# Design review: a 70-residue minibinder against a Corynebacterium flavodoxin domain

The most distinctive residue of this site is a phenylalanine held in a surface loop of the target, a flavodoxin domain-containing protein from Corynebacterium. Around it lie a basic helix, a greasy pocket and a loop rich in serine and threonine. Flavodoxin domains typically bind a flavin cofactor. The structures and outcomes below were all computed, none measured: any effect on binding is a model's prediction, and whether any of these designs really binds is unknown.

Target sequence: MTDIFYATLYGSTKQYADALAERLGVQAQEITKDSASLVDATSVDPIIVLSPIHGSFIRGAKFLNELGPEVVEKRKVCLAPVGIALDHVLEETDPAAVLLGDMADHVKRVYLPGRLNYSELAPDHHDIMETRVEKMKAKDERSENEEMMVETYDTDVDRVDLSRLDPIAEWVEG

Starting design: MLDEKEKEFFMTIAAKLVKEVNNSDDDDFPDREKKFKVLFDRFMSLFLSEEDKEEIYDLYDKKFNNFFVE

Predicted structure:
């Protein structure tokens, strides 16, 4: 049976996880401290982990490291990080690879566009984004991603696109 | 001015530190970023001037830290 795990802070990752789970006829499980111990280490069935990207960090990569290489190399594993950065930036940098280390060659990555609603950010998260955007505004030249972040600062932007789950569902069934 | 081998060395260290911090206990991401910067800045200060550290931080941001809150 395919296992779907997710972490979420503001909800877009859960939205993806629930939609994928419905499509595959399973239930999504939110990652807890006990989740790694519940994974069937004798199975070869897929594991899909959906997780937000926060700065350089991806909670789902931590979960896969807790499972360890013996489980990850045996099960068919996909990590789907969710974030607001543009697709080409994520595809070129592949930030999950660094976090997975030697396991990276055994984990499929599918980067998903998320949601950033400034109106919902906790004050400390809003302060971090304000500081980052002010640094971007101060640059003489900005990347396409930085221009998008400056243009959308302090607005609500929803780029969730459930059709982007298609490569994951096809990979599970292929 | 840092040469390409020096840049590669510090990016290798940054990658190891990012992974280590990502695997630590479940802290909120502001605490994770602070943990990383404390360790990496301390390490760089053994070898680099403040001006050279700024060049390495810019490279780190370009390579690792272009990603935002969900």
């Amino acid at each position: 049976m395919t296992d779907i795990f997710y972490a979420t802070l503001y909800g877009s990752t859960k939205q993806y996880a629930d939609a994928l789970a419905e499509r595959l006829g399973v239930q999504a499980q939110e990652i807890t401290k006990d989740s790694a111990s519940l994974v069937d280490a004798t199975s070869v069935d897929p594991i899909i982990v959906l997780s937000p990207i926060h700065g350089s960090f991806i909670r789902g990569a931590k979960f896969l490291n807790e499972l360890g290489p013996e489980v990850v190399e045996k099960r068919k594993v996909c990590l789907a990080p969710v974030g607001i950065a543009l697709d080409h930036v994520l595809e070129e940098t592949d930030p999950a690879a660094v976090l997975l280390g030697d396991m990276a060659d055994h984990v499929k990555r599918v980067y998903l566009p998320g949601r950033l609603n400034y109106s919902e950010l906790a004050p400390d998260h809003h302060d971090i984004m304000e500081t980052r955007v002010e640094k971007m505004k101060a640059k003489d030249e900005r990347s396409e991603n930085e221009e998008m972040m400056v243009e959308t600062y302090d607005t609500d932007v929803d780029r969730v696109d459930l059709s982007r789950l298609d490569p994951i569902a096809e990979w599970v069934e292929g | 001015m840092l040469d390409e081998k020096e840049k590669e060395f510090f990016m290798t260290i940054a990658a190891k530190l990012v992974k280590e911090v990502n695997n630590s206990d479940d802290d909120d991401f502001p605490d994770r970023e602070k943990k990383f910067k404390v360790l990496f800045d301390r390490f760089m200060s053994l070898f680099l001037s403040e001006e050279d550290k700024e060049e390495i931080y810019d490279l780190y941001d370009k390579k690792f830290n272009n990603f935002f809150v969900e």

The phenylalanine is target Phe57. In the starting model, binder helix 1 lay against it through Val18, Val21 and Asn22, and Arg32 reached it from helix 2. Binder Asp26 faced target Arg59 and Lys62, while the C-terminal tail, Phe67 to Glu70, ran past the pocket to the target's Thr8–Thr13 loop. This design was the first running best.

**Mutant 1.** Met11Ile/Phe67Ala was made on the starting design. Met11, in helix 1, had no steady target contact. Phe67, in the tail, filled a pocket formed by target Ile53, Ala85, Val89, Leu90, Thr93 and Pro95, and its backbone paired with that of Gly55. Computed binding was essentially unchanged, and the mutant was not carried forward. Ala67 kept only light contacts, with Ile53, Gly55, Ala85 and Arg132. The lost packing should have cost something, so the contacts do not explain the neutral result.

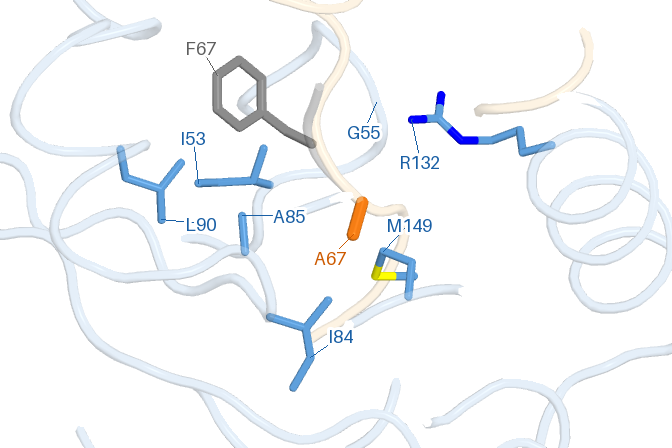
Binder Phe67Ala beside target Ile53, Gly55, Ile84, Ala85, Leu90, Arg132 and Met149; old side chain gray, new one orange, target residues blue. Throughout, dashed lines are the polar contacts of just the one model drawn; the text counts only contacts that most of the models share.

**Mutant 2.** Arg32Lys was tested alone on the starting design. Arg32, in helix 2, packed on target Phe57 but sat near the like charge of target Lys62. The predicted effect was neutral, and the running best stayed in place. Lys32 still packed on Phe57, without the close approach to Lys62. Nearby, binder Asp27 gained a salt bridge with Lys62 while Asp28 lost its hydrogen bond to His125, changes that may have offset each other.

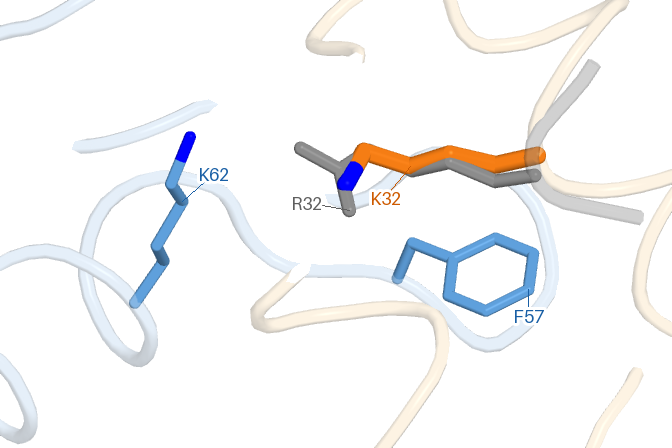
Binder Arg32Lys with target Phe57 and Lys62.

**Mutant 3.** Glu33Arg/Phe68Ile was also built on the starting design. Glu33, in helix 2, made only slight contact with target Phe57; Phe68, in the tail, packed on target Ile84, Met129, Arg132, Met136 and Met149. Neither a gain nor a loss was predicted, so the mutations were dropped. Arg33 now packed on Ile128, and Ile68 moved to His125, Ile128 and Met129. One nonpolar side chain had probably substituted for another at position 68.

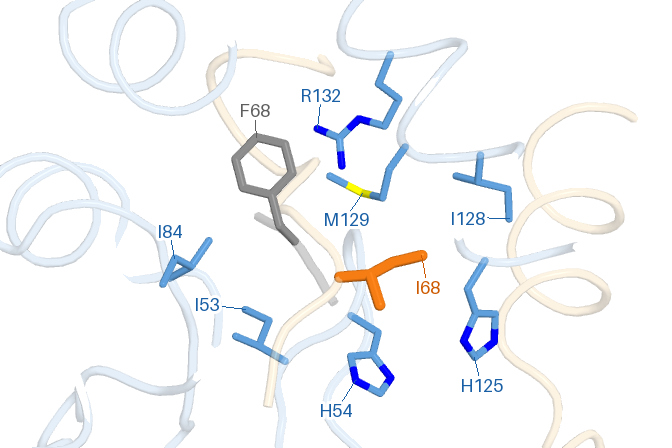
Binder Phe68Ile with target Ile53, His54, Ile84, His125, Ile128, Met129 and Arg132.

**Mutant 4.** Val18Tyr/Asn22Leu/Phe67Asn changed three contact residues of the starting design. Val18 packed on target Ser56 and Phe57; Asn22 packed on Phe57 and Leu99 and hydrogen-bonded to the backbone of Ile58; Phe67 filled the pocket described above. The predicted effect was strongly negative, and the mutant was rejected. The model could no longer place the binder reliably, so there were no new contacts to interpret. Polar Asn67 in a greasy pocket and the loss of Asn22's hydrogen bond are both plausible causes, but the three mutations were not separated.

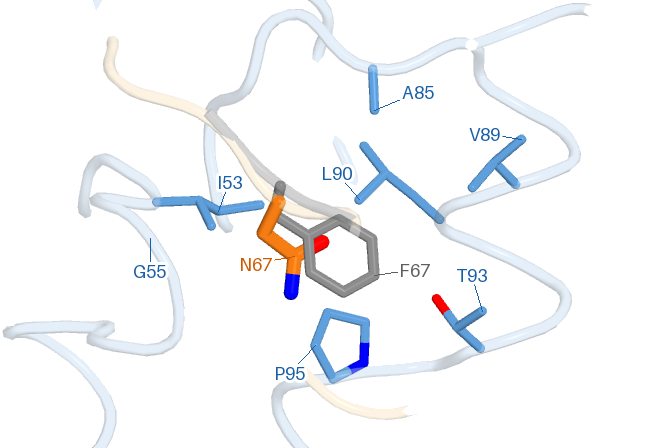
Binder Phe67Asn with target Ile53, Gly55, Ala85, Val89, Leu90, Thr93 and Pro95.

**Mutant 5.** Phe29Trp was a single mutation on the starting design. Phe29, at the start of helix 2, packed on target His54 and Ile128. This change was expected to enhance affinity, and it became the running best. Trp29 kept both contacts and added His125 and Met129, even though Asp28 lost its hydrogen bond to His125. The larger aromatic surface probably suited this mixed patch of histidines and nonpolar side chains.

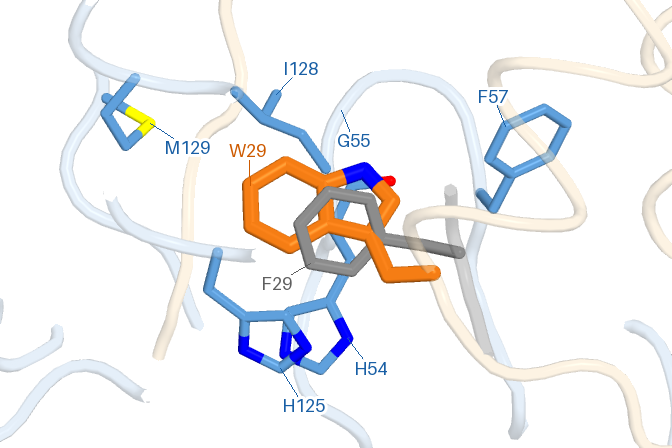
Binder Phe29Trp with target His54, Gly55, Phe57, His125, Ile128 and Met129.

**Mutant 6.** Lys19Tyr was placed on the Trp29 design. Lys19, in helix 1, packed on target Leu99. Computed binding barely moved, and the Trp29 design remained the running best. Tyr19 packed on the same leucine. Elsewhere, the salt bridge to target Lys62 passed from binder Asp26 to Asp27, which also paired with Arg59. With the local contact preserved, a neutral result is reasonable.

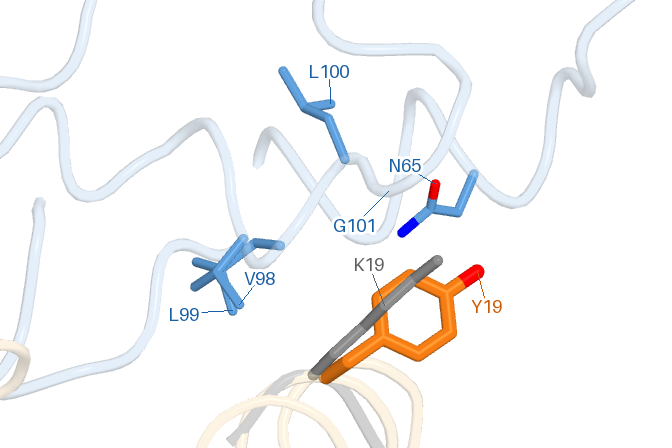
Binder Lys19Tyr with target Asn65, Val98, Leu99, Leu100 and Gly101.

**Mutant 7.** Arg32Lys/Phe68Ser was made on the Trp29 design. Arg32 packed on target Phe57. Phe68 packed on Met129, Arg132, Met136 and Met149, and its backbone paired with that of Ile84. Computed binding went up, and both mutations were carried forward. Lys32 held Phe57, while Ser68 shifted to Ile53 and Gly83, paired with the backbone of Gly55, and used its side chain to hydrogen-bond to the backbone of Ala85. A small polar residue may fit better among these exposed backbone groups. Arg32Lys had been neutral alone on the starting design, which points toward Phe68Ser without proving it.

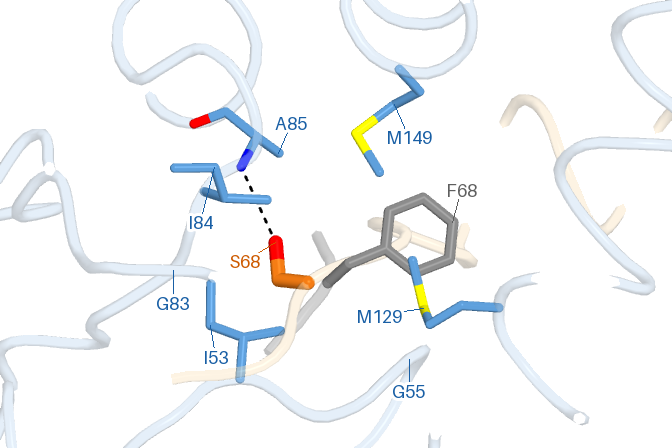
Binder Phe68Ser with target Ile53, Gly55, Gly83, Ile84, Ala85, Met129 and Met149.

**Mutant 8.** Asp27Glu/Lys32Arg/Asn65Lys was built on that new running best. Asp27, in the loop after helix 1, formed salt bridges with target Arg59 and Lys62; Lys32 packed on Phe57; Asn65 lightly touched Gly55, Ser56 and Arg132. The triple was expected to reduce affinity and was discarded. Glu27 found no steady contact, Arg32 again sat near Lys62, and Lys65 packed on Arg132 despite the matching charge. Lost charge pairing and added repulsion fit the decline, though their shares are unknown.

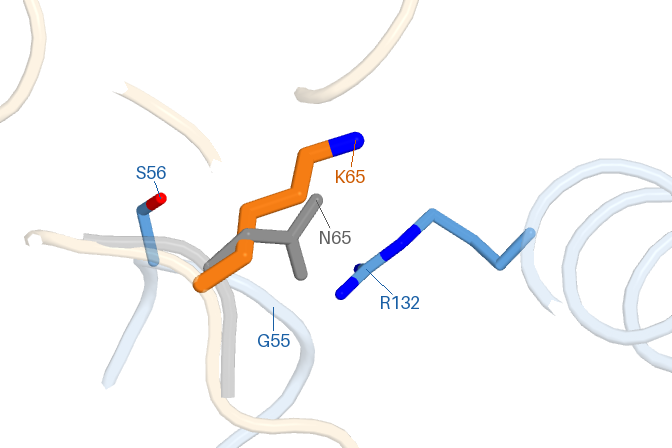
Binder Asn65Lys with target Gly55, Ser56 and Arg132.

**Mutant 9.** Ala15Met/Asp27Leu/Glu33Tyr was made on the same running best. Ala15, in helix 1, packed on target Val98; Asp27 bridged Arg59 and Lys62; Glu33 packed on Phe57 and formed a salt bridge with Arg132. Computed binding fell sharply, leaving the running best as it was. Met15 still met Val98, Leu27 had no steady contact, and Tyr33 only grazed Phe57. Removing the acid at position 27 may have hurt, but Asp26 recovered a salt bridge with Lys62, and the contacts do not fully explain so large a drop.

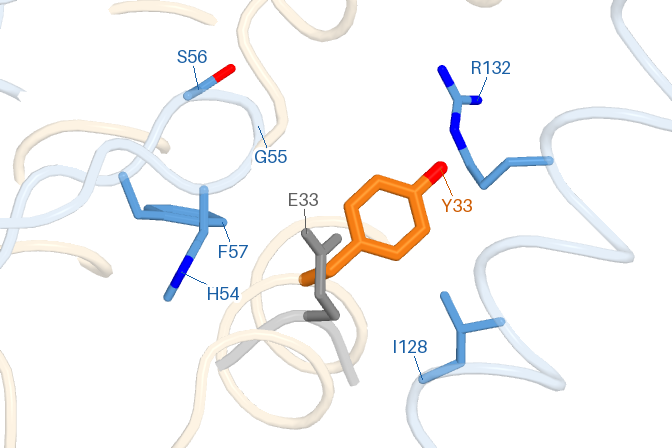
Binder Glu33Tyr with target His54, Gly55, Ser56, Phe57, Ile128 and Arg132.

**Mutant 10.** Asn22Arg/Tyr57Asp/Glu70Asn was tried on the same running best. Asn22 packed on target Phe57 and Leu99 and hydrogen-bonded to the backbone of Ile58. Tyr57, in helix 3, made slight contact with Lys135. Glu70, the last residue, hydrogen-bonded to Thr8 and Thr13 and to several backbone groups from Leu9 to Thr13. The predicted effect was severely negative, and nothing was kept. No dependable placement remained, so new contacts could not be read. The changes at two well-connected positions, 22 and 70, are the likelier causes, but they cannot be told apart.

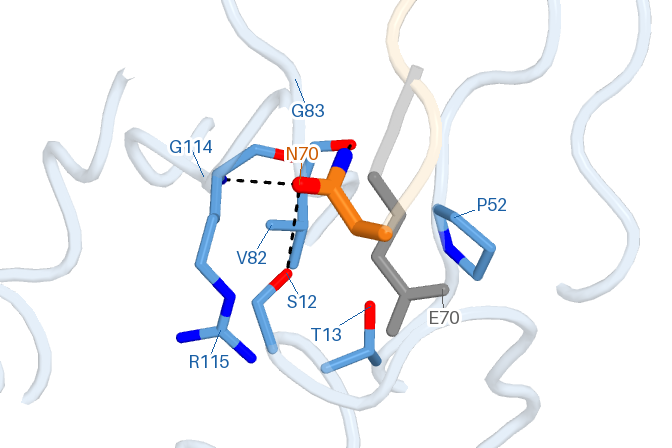
Binder Glu70Asn with target Ser12, Thr13, Pro52, Val82, Gly83, Gly114 and Arg115.

**Mutant 11.** Asn22Gln/Asn23Tyr/Glu70Trp started from the same design. Asn22 and Glu70 had the contacts just described; Asn23 packed on and hydrogen-bonded to target Asn65. Again a large loss of affinity was predicted, and the running best was retained. Gln22 kept its contacts, and Tyr23 packed on Lys62 and Asn65. Trp70, however, left the Thr8–Thr13 loop for Tyr10, His54, Leu121, His125, Ile128 and Met129, while Trp29 lost His125 and Met129. Losing Glu70's polar contacts is the likeliest cause, though the triple does not isolate it.

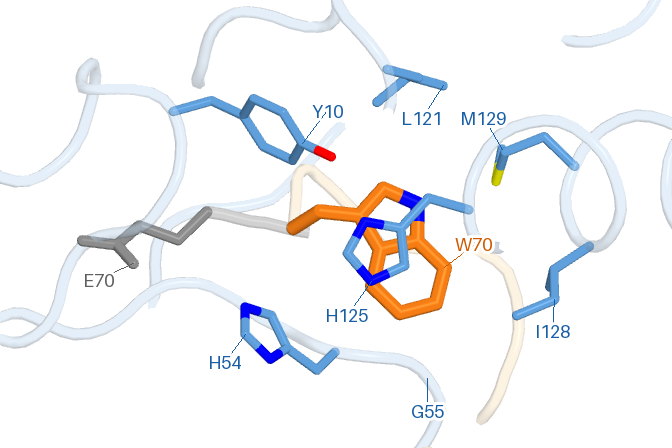
Binder Glu70Trp, with the old binder laid onto the new pose, beside target Tyr10, His54, Gly55, Leu121, His125, Ile128 and Met129.

**Mutant 12.** Glu33Gln/Asn66Tyr/Phe67Ala was made on the Trp29/Lys32/Ser68 design. Glu33 packed on target Phe57 and bridged Arg132. Asn66 packed on Ile53, Leu90 and Pro95 and hydrogen-bonded to Gly55. Phe67 now packed on Arg132, Met136 and Met149. Together these mutations had a positive predicted effect and became part of the running best. Gln33 packed on Ile128, and Ala67 kept Met129 and Met149. Tyr66 filled the pocket of Ile53, Ala85, Val89, Leu90, Thr93 and Pro95, with a hydrogen bond to Thr93. An aromatic ring with a polar hydroxyl suits that pocket, but the gain belongs to the triple.

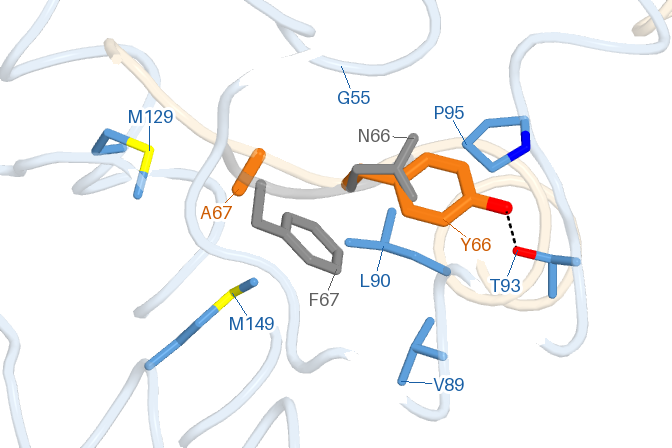
Binder Asn66Tyr/Phe67Ala with target Gly55, Val89, Leu90, Thr93, Pro95, Met129 and Met149.

**Mutant 13.** Tyr66Pro/Val69Ile was tested on the Tyr66 design. Tyr66 filled the pocket; Val69 packed on target Tyr10, Leu116, Leu121 and His125, with its backbone hydrogen-bonded to His54. Computed binding held level, and the mutations were not adopted. Pro66 packed only on Leu90, while Ile69 packed on His54, Leu116, His125 and Met129 and made backbone pairs with Ile53 and Ile84. The new contacts at position 69 may have compensated for the emptier pocket.

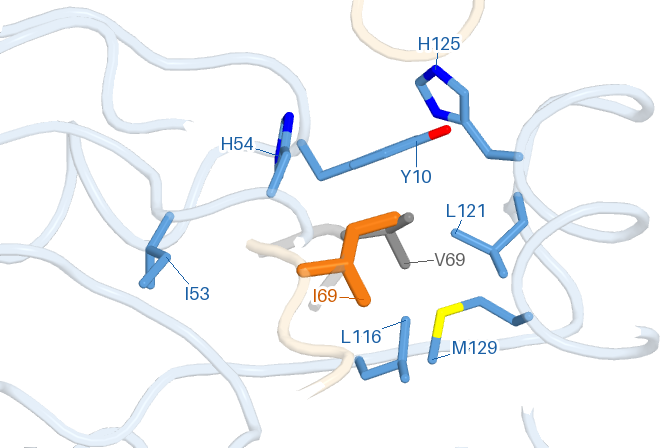
Binder Val69Ile with target Tyr10, Ile53, His54, Leu116, Leu121, His125 and Met129.

**Mutant 14.** Trp29Phe/Tyr66Pro was made on the same running best. Trp29 packed on target His54, Gly55, Phe57, Ile128 and Met129, and Tyr66 filled its pocket. Affinity was expected to drop, so both original residues stayed. Phe29 lost Met129 but touched His125; Pro66 kept only Leu90 and Pro95 from the pocket. Less aromatic surface at both positions fits the decline, though neither change was tested alone here.

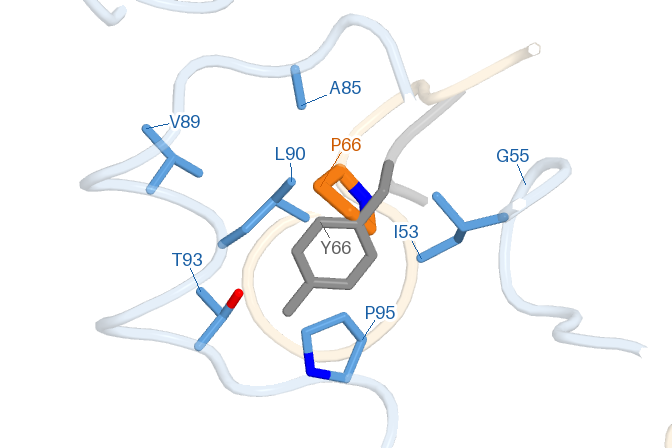
Binder Tyr66Pro with target Ile53, Gly55, Ala85, Val89, Leu90, Thr93 and Pro95.

**Mutant 15.** Lys19Tyr was tested again, now on the Tyr66 design. Lys19 still packed on target Leu99. As before, no meaningful change was predicted, and Lys19 was retained. Tyr19 kept Leu99, while the salt bridge to Arg59 moved from binder Asp26 to Asp27, and those to Lys62 and the hydrogen bond from Asp28 to His125 were lost. The preserved leucine contact again fits a small net effect.

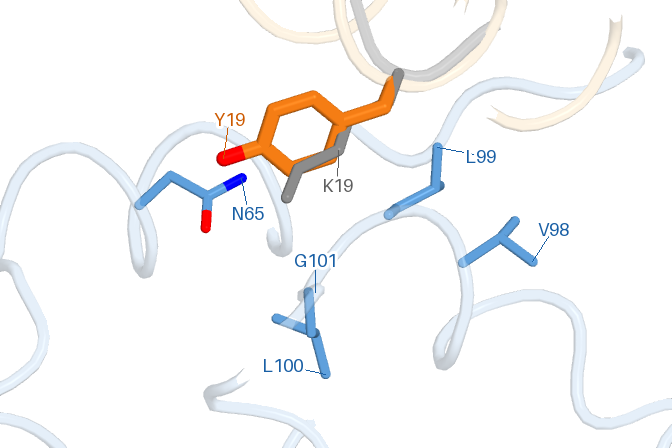
Binder Lys19Tyr, on the later design, with target Asn65, Val98, Leu99, Leu100 and Gly101.

The overall best was therefore mutant 12, which carried Phe29Trp/Arg32Lys/Glu33Gln/Asn66Tyr/Phe67Ala/Phe68Ser. Its computed binding was far better than that of the starting design.

Final design: MLDEKEKEFFMTIAAKLVKEVNNSDDDDWPDKQKKFKVLFDRFMSLFLSEEDKEEIYDLYDKKFNYASVE

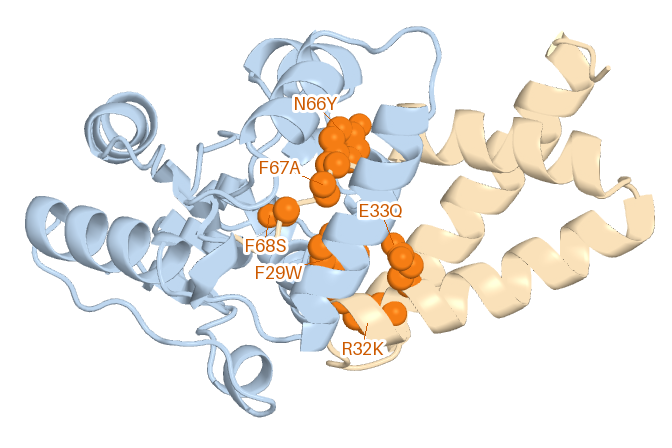
The whole final complex, target pale blue and binder pale orange, with side chains that differ from the start as orange spheres.

What this target wants, as far as the predictions show, is a broad aromatic at binder position 29, against target His54, Phe57, Ile128 and Met129. Tryptophan there has the clearest support, because it was tested alone. The pocket lined by Ile53, Val89, Leu90 and Pro95 accepts an aromatic, and Tyr66 adds a hydrogen bond to Thr93; still, proline at 66 was neutral alongside Val69Ile, so tyrosine is favored rather than required. Once 66 fills the pocket, alanine at 67 is adequate, and serine at 68 suits the nearby backbone.

The predictions also favor keeping Asn22 beside Phe57 and Glu70 on the Thr8–Thr13 loop: every mutant that changed either one fell sharply, though always with other mutations. Acids at 26 and 27 suit target Arg59 and Lys62, and lysine at 32 holds Phe57. Positions 19 and 33 look more tolerant. What to avoid is extra positive charge near Lys62 or Arg132, loss of the acid at 27, and a bulky aromatic in place of Glu70.